# Stepwise mutation of a nanobody against a dinitrogenase cofactor biosynthesis protein

The target is the dinitrogenase iron-molybdenum cofactor biosynthesis protein from Candidatus Woesearchaeota.

Target sequence: MKVVVSAKSNDIKSEVDPRFGRCRYFIIAHIENKVITSIEIIENTAKELEHGAGTKAAEIVAETGAKVLITGRLGPNAIEALSHFGIQAYSATCDINSAIKDFIDEKLKRI

Starting nanobody (VHH), numbered sequentially: QVQLQESGGGLVQPGGSLRLSCAASGTLADIPLLGWYRQAPGKERELVASILLLGTATYAESVEGRFTISRDNVKNTLYLQMNSLKPEDTAMYYCRDLTTGSWGQGTQVTVSS

A model of the two together, with the target as the first chain:
Amino acid sequence: MKVVVSAKSNDIKSEVDPRFGRCRYFIIAHIENKVITSIEIIENTAKELEHGAGTKAAEIVAETGAKVLITGRLGPNAIEALSHFGIQAYSATCDINSAIKDFIDEKLKRI
Amino acid sequence: QVQLQESGGGLVQPGGSLRLSCAASGTLADIPLLGWYRQAPGKERELVASILLLGTATYAESVEGRFTISRDNVKNTLYLQMNSLKPEDTAMYYCRDLTTGSWGQGTQVTVSS
Repeated sequence: MKVVVSAKSNDIKSEVDPRFGRCRYFIIAHIENKVITSIEIIENTAKELEHGAGTKAAEIVAETGAKVLITGRLGPNAIEALSHFGIQAYSATCDINSAIKDFIDEKLKRI
Repeated sequence: QVQLQESGGGLVQPGGSLRLSCAASGTLADIPLLGWYRQAPGKERELVASILLLGTATYAESVEGRFTISRDNVKNTLYLQMNSLKPEDTAMYYCRDLTTGSWGQGTQVTVSS
């Protein structure tokens, strides 16, 4: 499965960006049988929008095929958009490595 | 592009231990995701462990609790410590840069009484 993480920088050493719609990057982790099989990094093009960044960001995440999002905070429009795409969101305030491991270990809270 | 070379394989009795090493020709510290695969005779290669740049590791259920992946970014070496080895662990073991897809040459592990 694919898990997307909102990231502050284009580096796997980054912290989770608590802002979903305005984060600079998304990190895409592929997980199979609890093992991380690949990592990709994409720029969040929604961050520059005057309006609708959360909804556009949810669309970007949906286009990756991800079913899971790890971020910090979600506004109501982002929550609704993610729900429409069948994407489950989880909260983390740590580095991305730890956040992904905590998700695999079922330690993260749902938003 | 990083060249990868495995070592440390061999013949060991069930219950024994081995430590595999994977030496990198380039800078390991720049590789976000590294892993160990194995290929048993007649089977496809399977990923048994992966490790992120900061040391967070994940394991297949078949090896969890018995195998430990680690990386030393200063020495440019990836390790797989294999404990409590079983005959079903018999395979050719490969390290891989999961970012670029580069493979090592492989090292044979044989677990037999």

All structures and binding effects described here are predicted by computation, and none has been measured.

## Step 1. S50T+T99Y

S50T+T99Y is predicted to stabilize the starting complex. In CDR2, Thr50 keeps serine's hydrogen bond to the backbone of target Ile36 while adding a methyl group. In CDR3, Thr99 has no steady partner, whereas Tyr99 reaches target Ile39. Binder Leu54 also gains a backbone hydrogen bond to target Asn97, and binder Leu98 meets target Thr37. Extra nonpolar contact may explain the gain, though neither mutation is tested alone. Both enter the running best.

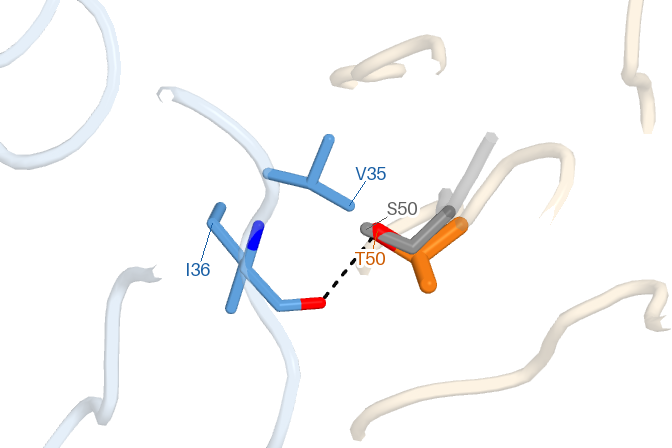
S50T beside target Val35 and Ile36, with the old side chain gray, the new one orange and target residues blue. Only one of the repeated predictions is pictured each time, with dashes for its possible hydrogen bonds; the text follows the consensus of the predictions, so the two can differ.

## Step 2. P32W+L54S

P32W+L54S gives a large predicted loss. In the running best, CDR1 Pro32 rests on target Ile12, and CDR2 Leu54 lies against target Lys13 and Asn97. The variant cannot be placed reliably, so its contacts are unknown. Tryptophan may crowd the interface, or serine may offer too little nonpolar surface. Neither is kept.

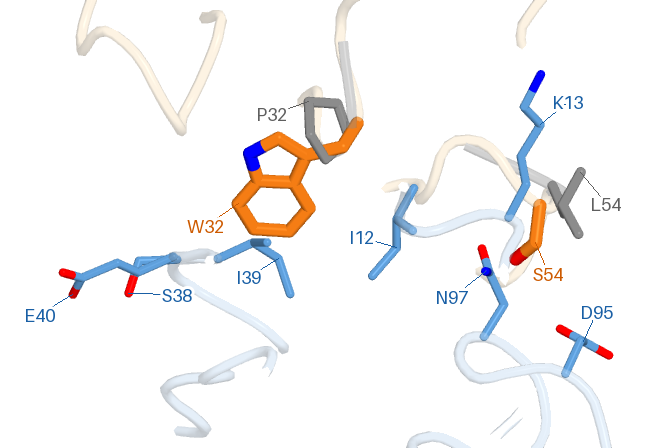
P32W+L54S overlaid on the earlier pose, near target Ile12, Lys13, Ile39 and Asn97.

## Step 3. A57Q+L98Q

With A57Q+L98Q, the modelled interaction gets weaker. CDR2 residue 57 only grazes target Lys101 as either alanine or glutamine. In CDR3, Gln98 trades leucine's packing against target Thr37 for a hydrogen bond to that residue's backbone. The new bond may not repay the cost of stripping water from an amide. The running best stands.

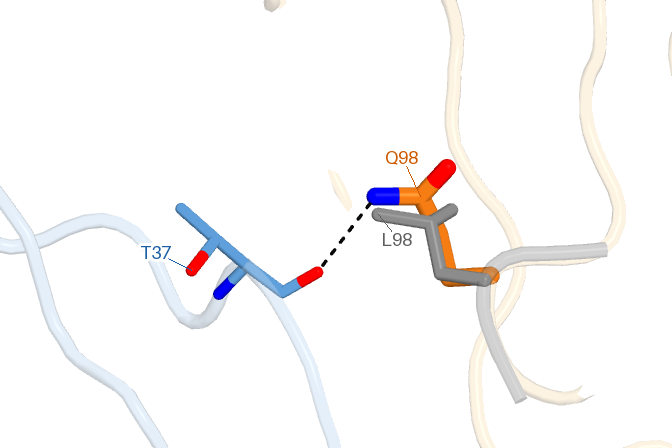
L98Q next to target Thr37.

## Step 4. L33F+G55R

The predicted effect of L33F+G55R is strongly negative. CDR1 Leu33 lies along the target strand from Ile36 to Ile39, while CDR2 Gly55 brushes target Asn97. No dependable binding mode emerges for the variant. A rigid ring may fit the strand poorly, or arginine may disturb a loop shape that glycine allows. Both mutations are dropped.

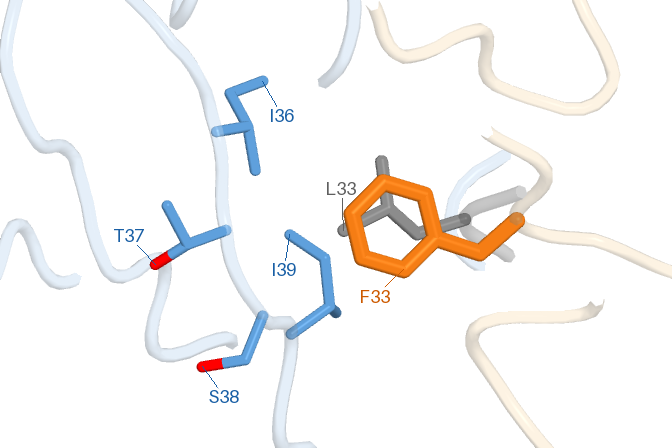
L33F along target Ile36, Thr37, Ser38 and Ile39.

## Step 5. T56L+Y59F

T56L+Y59F is predicted to destabilize the complex greatly. Before these CDR2 mutations, Thr56 leans on Lys101 in a target helix, and Tyr59 is marginally in contact with target Val35. The variant's placement is uncertain, and the old contacts do not explain so large a loss. The pair is discarded.

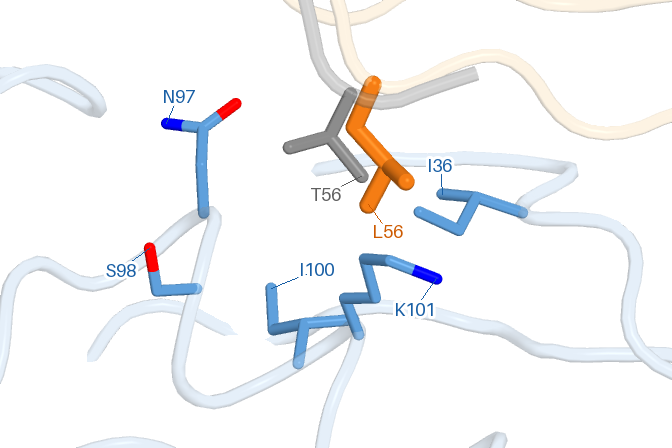
T56L near target Asn97, Ile100 and Lys101.

## Step 6. L33Y+T56F

L33Y+T56F makes the modelled interaction much weaker. Aromatic rings replace binder Leu33, on the target's Ile36 to Ile39 strand, and binder Thr56, beside target Lys101. Either site may lack room for a ring, but there is no trustworthy structure of the variant to confirm this. The running best is unchanged.

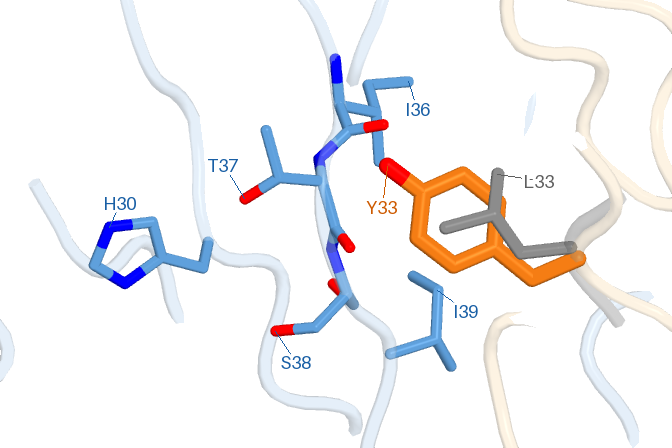
L33Y superposed on the earlier pose, with target His30 and Ile36 to Ile39.

## Step 7. L52F+L54S

A large predicted loss follows from L52F+L54S. In CDR2, Leu52 bridges the target's strand (Ile36, Ile39) and helix (Asn97), while Leu54 covers target Lys13 and Asn97. The new contacts cannot be assigned. L54S recurs from step 2, which casts suspicion on serine, although phenylalanine could also overfill its site. Neither is retained.

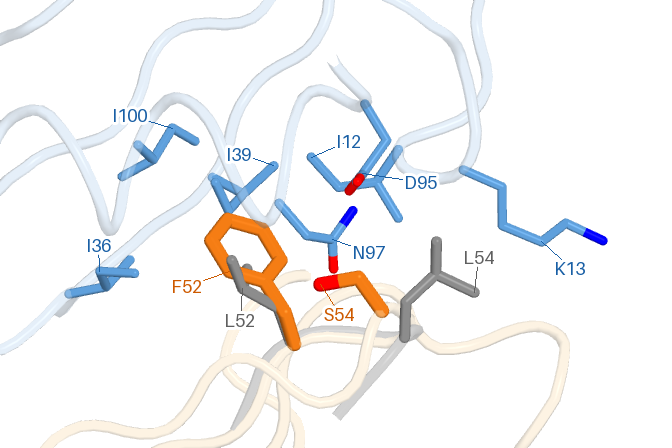
L52F+L54S laid over the earlier pose, among target Lys13, Ile36, Ile39 and Asn97.

## Step 8. L53F+Y99V

For L53F+Y99V, the predicted effect is sharply negative. CDR2 Leu53 contacts target loop residues Ile12 and Lys13, with a backbone hydrogen bond to target Asn97, and binder Tyr99 rests on target Ile39. The variant has no well-defined orientation. Valine may lack tyrosine's reach, and phenylalanine may displace CDR2. The pair is set aside.

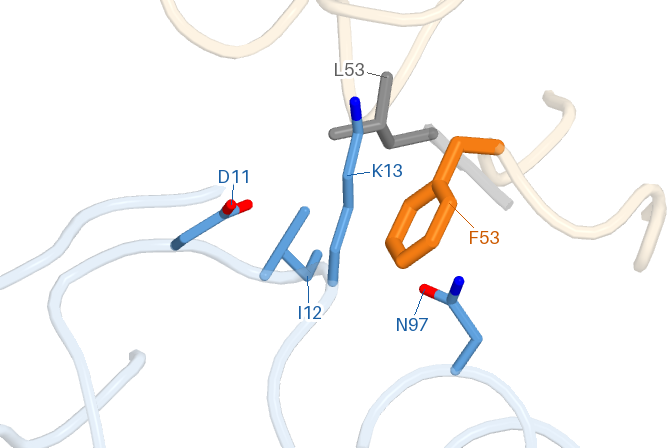
L53F beside target Asp11, Ile12, Lys13 and Asn97.

## Step 9. L54S+G55S

L54S+G55S is predicted to destabilize the complex severely. It removes the binder leucine that covers target Lys13 and Asn97, along with the neighboring glycine at the fringe of the interface. No reliable complex results. Every pair containing L54S has fared similarly, consistent with a need for leucine, though losing glycine could also strain the loop. The running best carries on.

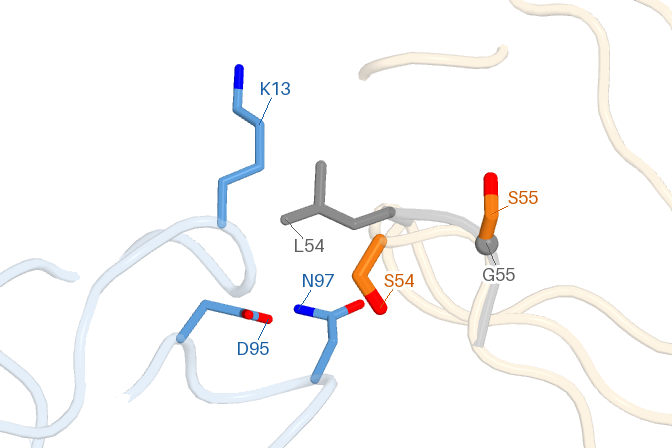
L54S+G55S placed on the earlier pose, by target Lys13, Asp95 and Asn97.

## Step 10. T58F+L98G

With T58F+L98G, the modelled interaction gets stronger. In CDR2, Phe58 gives up threonine's hydrogen bond to the target Ile36 backbone, but keeps contact with target Val35 and Ile36 and extends to Lys101 and Ile104 on the helix. In CDR3, Gly98 exchanges leucine's packing against target Thr37 for a backbone-to-backbone hydrogen bond with target Ile39. Binder Arg96 gains a hydrogen bond to the target Thr37 backbone, while binder Leu52 loses contact with target Ile39.

The ring plausibly covers nonpolar surface between strand and helix, and glycine may let CDR3 approach the strand more closely. Their contributions cannot be separated, and both join the running best.

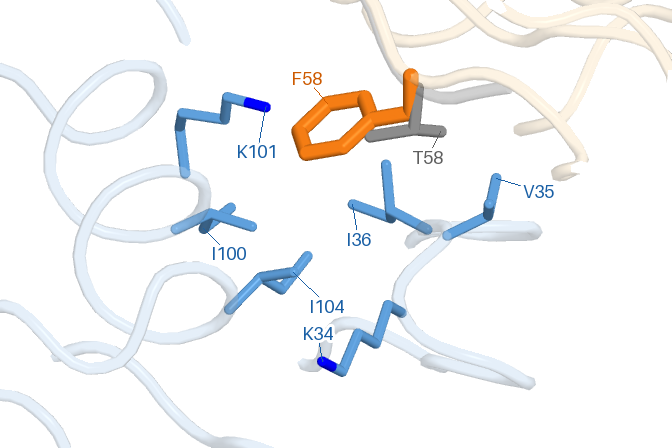
T58F among target Val35, Ile36, Lys101 and Ile104.

## Step 11. L52Q+Y99W

L52Q+Y99W brings a large predicted loss. In the running best, binder Leu52 touches target Asn97, and binder Tyr99 spans target Ile39 and Ile41. With the variant's geometry unresolved, either a poorly accommodated polar amide or an oversized indole could be responsible. Neither mutation is adopted.

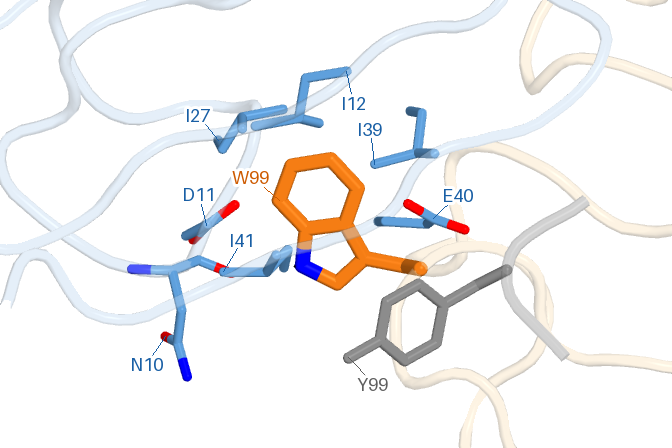
Y99W near target Ile12, Ile39, Glu40 and Ile41.

## Step 12. A57Y+Y99F

The predicted effect of A57Y+Y99F is negative. Binder Tyr57, like alanine, only skims target Lys101, and binder Phe99 preserves tyrosine's contacts with target Ile39 and Ile41. The contacts therefore do not explain the loss. The running best keeps Ala57 and Tyr99.

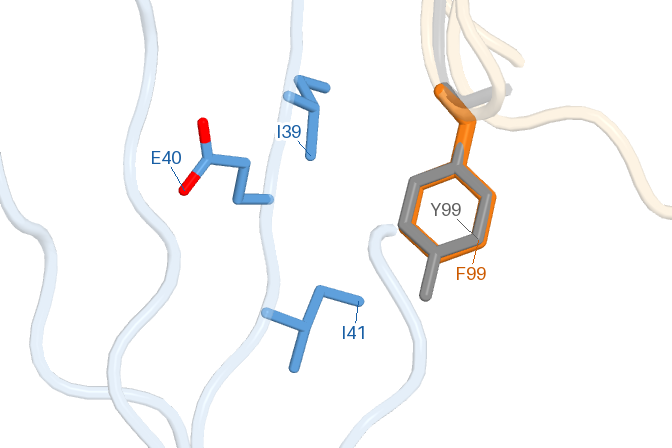
Y99F against target Ile39, Glu40 and Ile41.

## Step 13. L54E+T56K

The modelled interaction becomes far weaker with L54E+T56K. Binder Glu54 still touches target Asn97 but loses leucine's backbone hydrogen bond to it and the contact with target Lys13. Binder Lys56 adds target Asn97 and Ser98 to threonine's Lys101 contact, yet binder Leu53 leaves target Ile12. The new charges may shift CDR2 away from the target loop, and glutamate forms no salt bridge with target Lys13. Both are rejected.

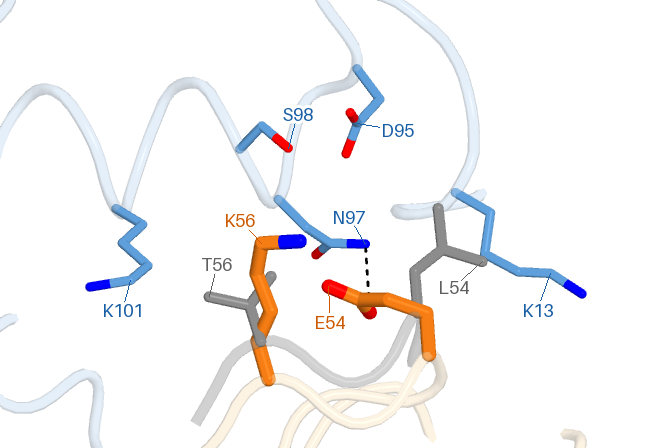
L54E+T56K with target Lys13, Asn97, Ser98 and Lys101.

## Step 14. L54Y+R96Q

L54Y+R96Q is predicted to destabilize the complex markedly. Binder Tyr54 retains contact with target Lys13 but loses both the packing and the backbone hydrogen bond at target Asn97. In CDR3, the shorter Gln96 scarcely reaches target Thr37, whose backbone bonds to Arg96 in the running best. Loosening both binder loops probably accounts for the result, and the pair is not kept.

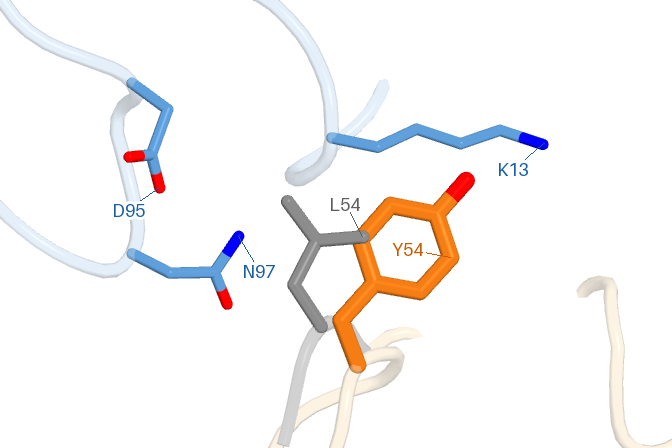
L54Y beside target Lys13, Asp95 and Asn97.

## Step 15. L54I+Y99W

L54I+Y99W has a strongly negative predicted effect. It alters binder Leu54, at target Lys13 and Asn97, and binder Tyr99, at target Ile39 and Ile41, leaving no credible binding mode. Tryptophan is a suspect shared with step 11, but isoleucine's branch next to the backbone could also distort CDR2. The running best remains.

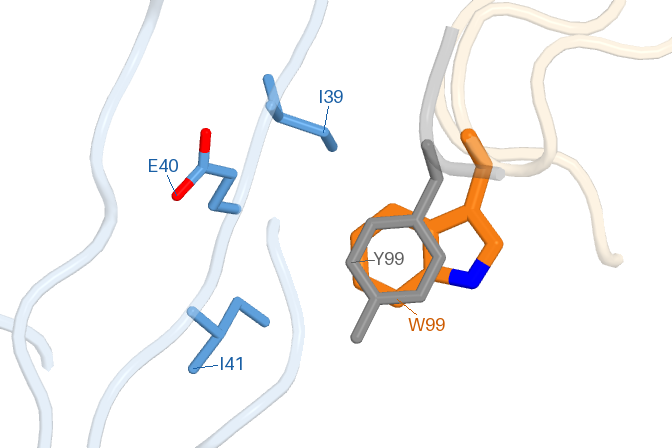
Y99W alongside target Ile39, Glu40 and Ile41.

## Step 16. L33A+G98W

The result of L33A+G98W is a large predicted loss. Alanine removes most of the binder side chain that covers target Ile36 to Ile39. Tryptophan adds bulk where binder Gly98 bonds to the target Ile39 backbone. Either could undermine the fit along this strand, although the variant's position is too uncertain to tell. Both are discarded.

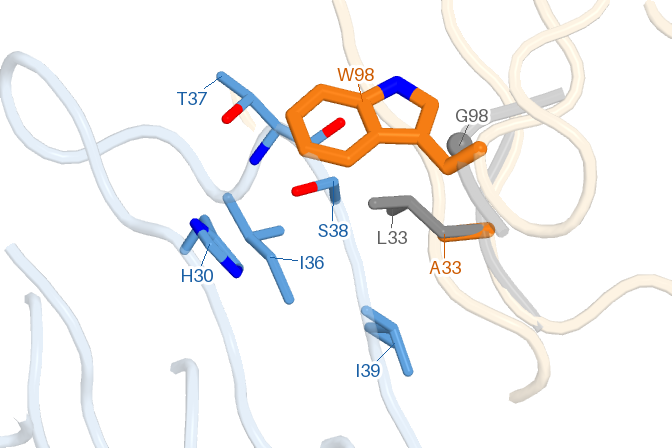
L33A+G98W overlaid on the earlier pose, with target His30 and Ile36 to Ile39.

## Step 17. L33F+L53Q

L33F+L53Q greatly weakens the modelled interaction. As in step 4, phenylalanine replaces binder Leu33 on the target strand, and the variant cannot be positioned with confidence. Glutamine may also be too polar to replace binder Leu53 against target Ile12 and Lys13. Neither is carried forward.

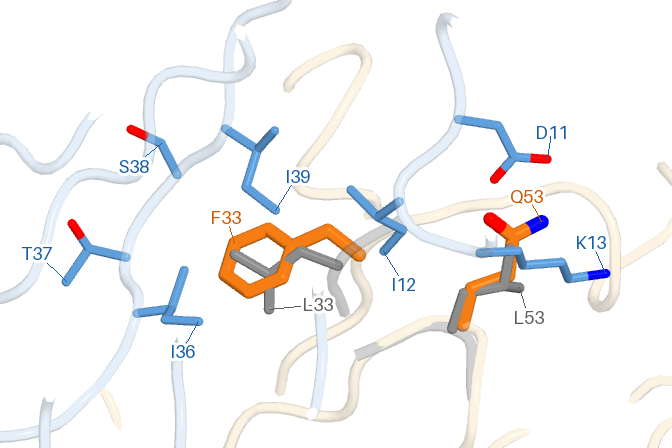
L33F+L53Q near target Ile12, Lys13 and Ile36 to Ile39.

## Step 18. T56V+Y59L

T56V+Y59L yields a predicted gain. Binder Val56 keeps threonine's contact with target Lys101 and adds Asn97. Binder Leu59, like tyrosine, hardly meets target Val35, and binder Pro32 gains contact with target Ile39. Valine preserves threonine's compact, branched shape while replacing its hydroxyl with a methyl. That may suit the helix better than the larger leucine, phenylalanine or lysine, although Y59L could also contribute. Both mutations pass into the running best.

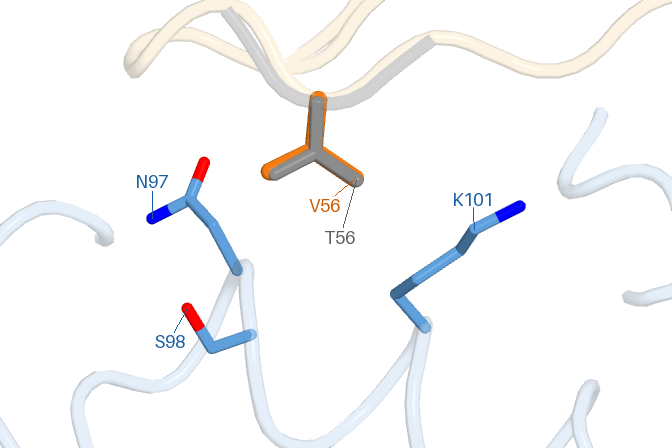
T56V beside target Asn97, Ser98 and Lys101.

## Step 19. P32S+G98L

P32S+G98L is predicted to destabilize the complex heavily. Binder Pro32 contacts target Ile12 and Ile39, and binder Gly98 bonds to the latter's backbone, but the variant's contacts are undetermined. Serine may loosen CDR1, and leucine may obstruct CDR3's close approach. Earlier designs accommodate Leu98, however, so its bulk alone is an incomplete explanation. The pair is dropped.

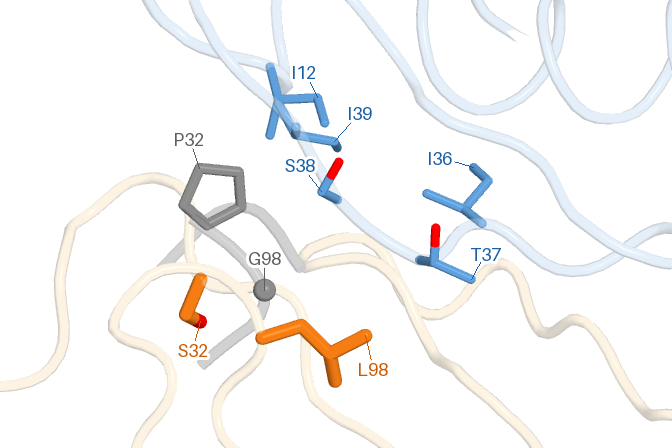
P32S+G98L with target Ile12, Thr37 and Ile39.

## Final design and what the predictions favor

The overall best design, from step 18, carries S50T+T56V+T58F+Y59L+L98G+T99Y. It shows a large predicted gain over the start, and its interface is modelled with confidence.

Final sequence: QVQLQESGGGLVQPGGSLRLSCAASGTLADIPLLGWYRQAPGKERELVATILLLGVAFLAESVEGRFTISRDNVKNTLYLQMNSLKPEDTAMYYCRDGYTGSWGQGTQVTVSS

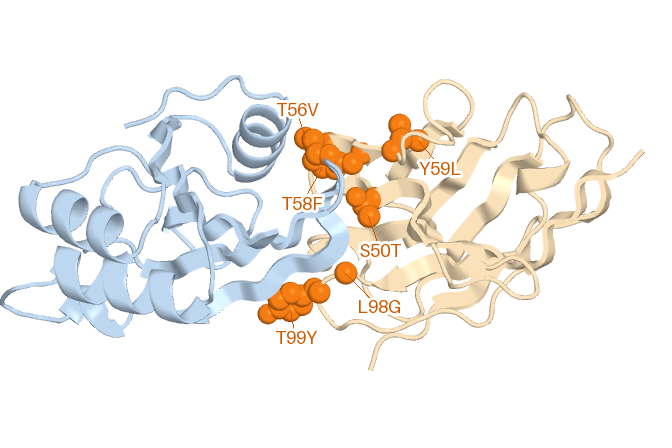
The final complex, with the target pale blue, the binder pale orange and side chains that differ from the start as orange spheres.

The predictions favor a largely nonpolar binder surface, supported by hydrogen bonds to the backbone of the target's Val35 to Ile41 strand. Because mutations come in pairs, preferences at single positions remain inferences.

Along that strand, binder Thr50, Arg96 and Gly98 bond to target Ile36, Thr37 and Ile39, respectively. These positions appear to suit a small hydroxyl side chain, a long donor and no side chain at all. Binder Pro32, Leu33, framework Leu47 and Tyr99 supply the surrounding packing. In CDR2, Leu52, Leu53 and Leu54 together cover target Ile12, Lys13 and the helix around Asn97, with backbone hydrogen bonds to that asparagine. A compact valine is favored at binder position 56, and an aromatic ring at 58 links the target's strand and helix.

The predictions argue against replacing the binder's leucines at 33 and 52 to 54, whether with aromatic, polar or smaller residues, and against giving up its Pro32, Gly55, Arg96, Gly98 or Tyr99. Larger side chains at binder positions 56 and 57 also accompany predicted losses. Added bulk appears useful where it reaches further nonpolar target surface, as binder Phe58 and Tyr99 do.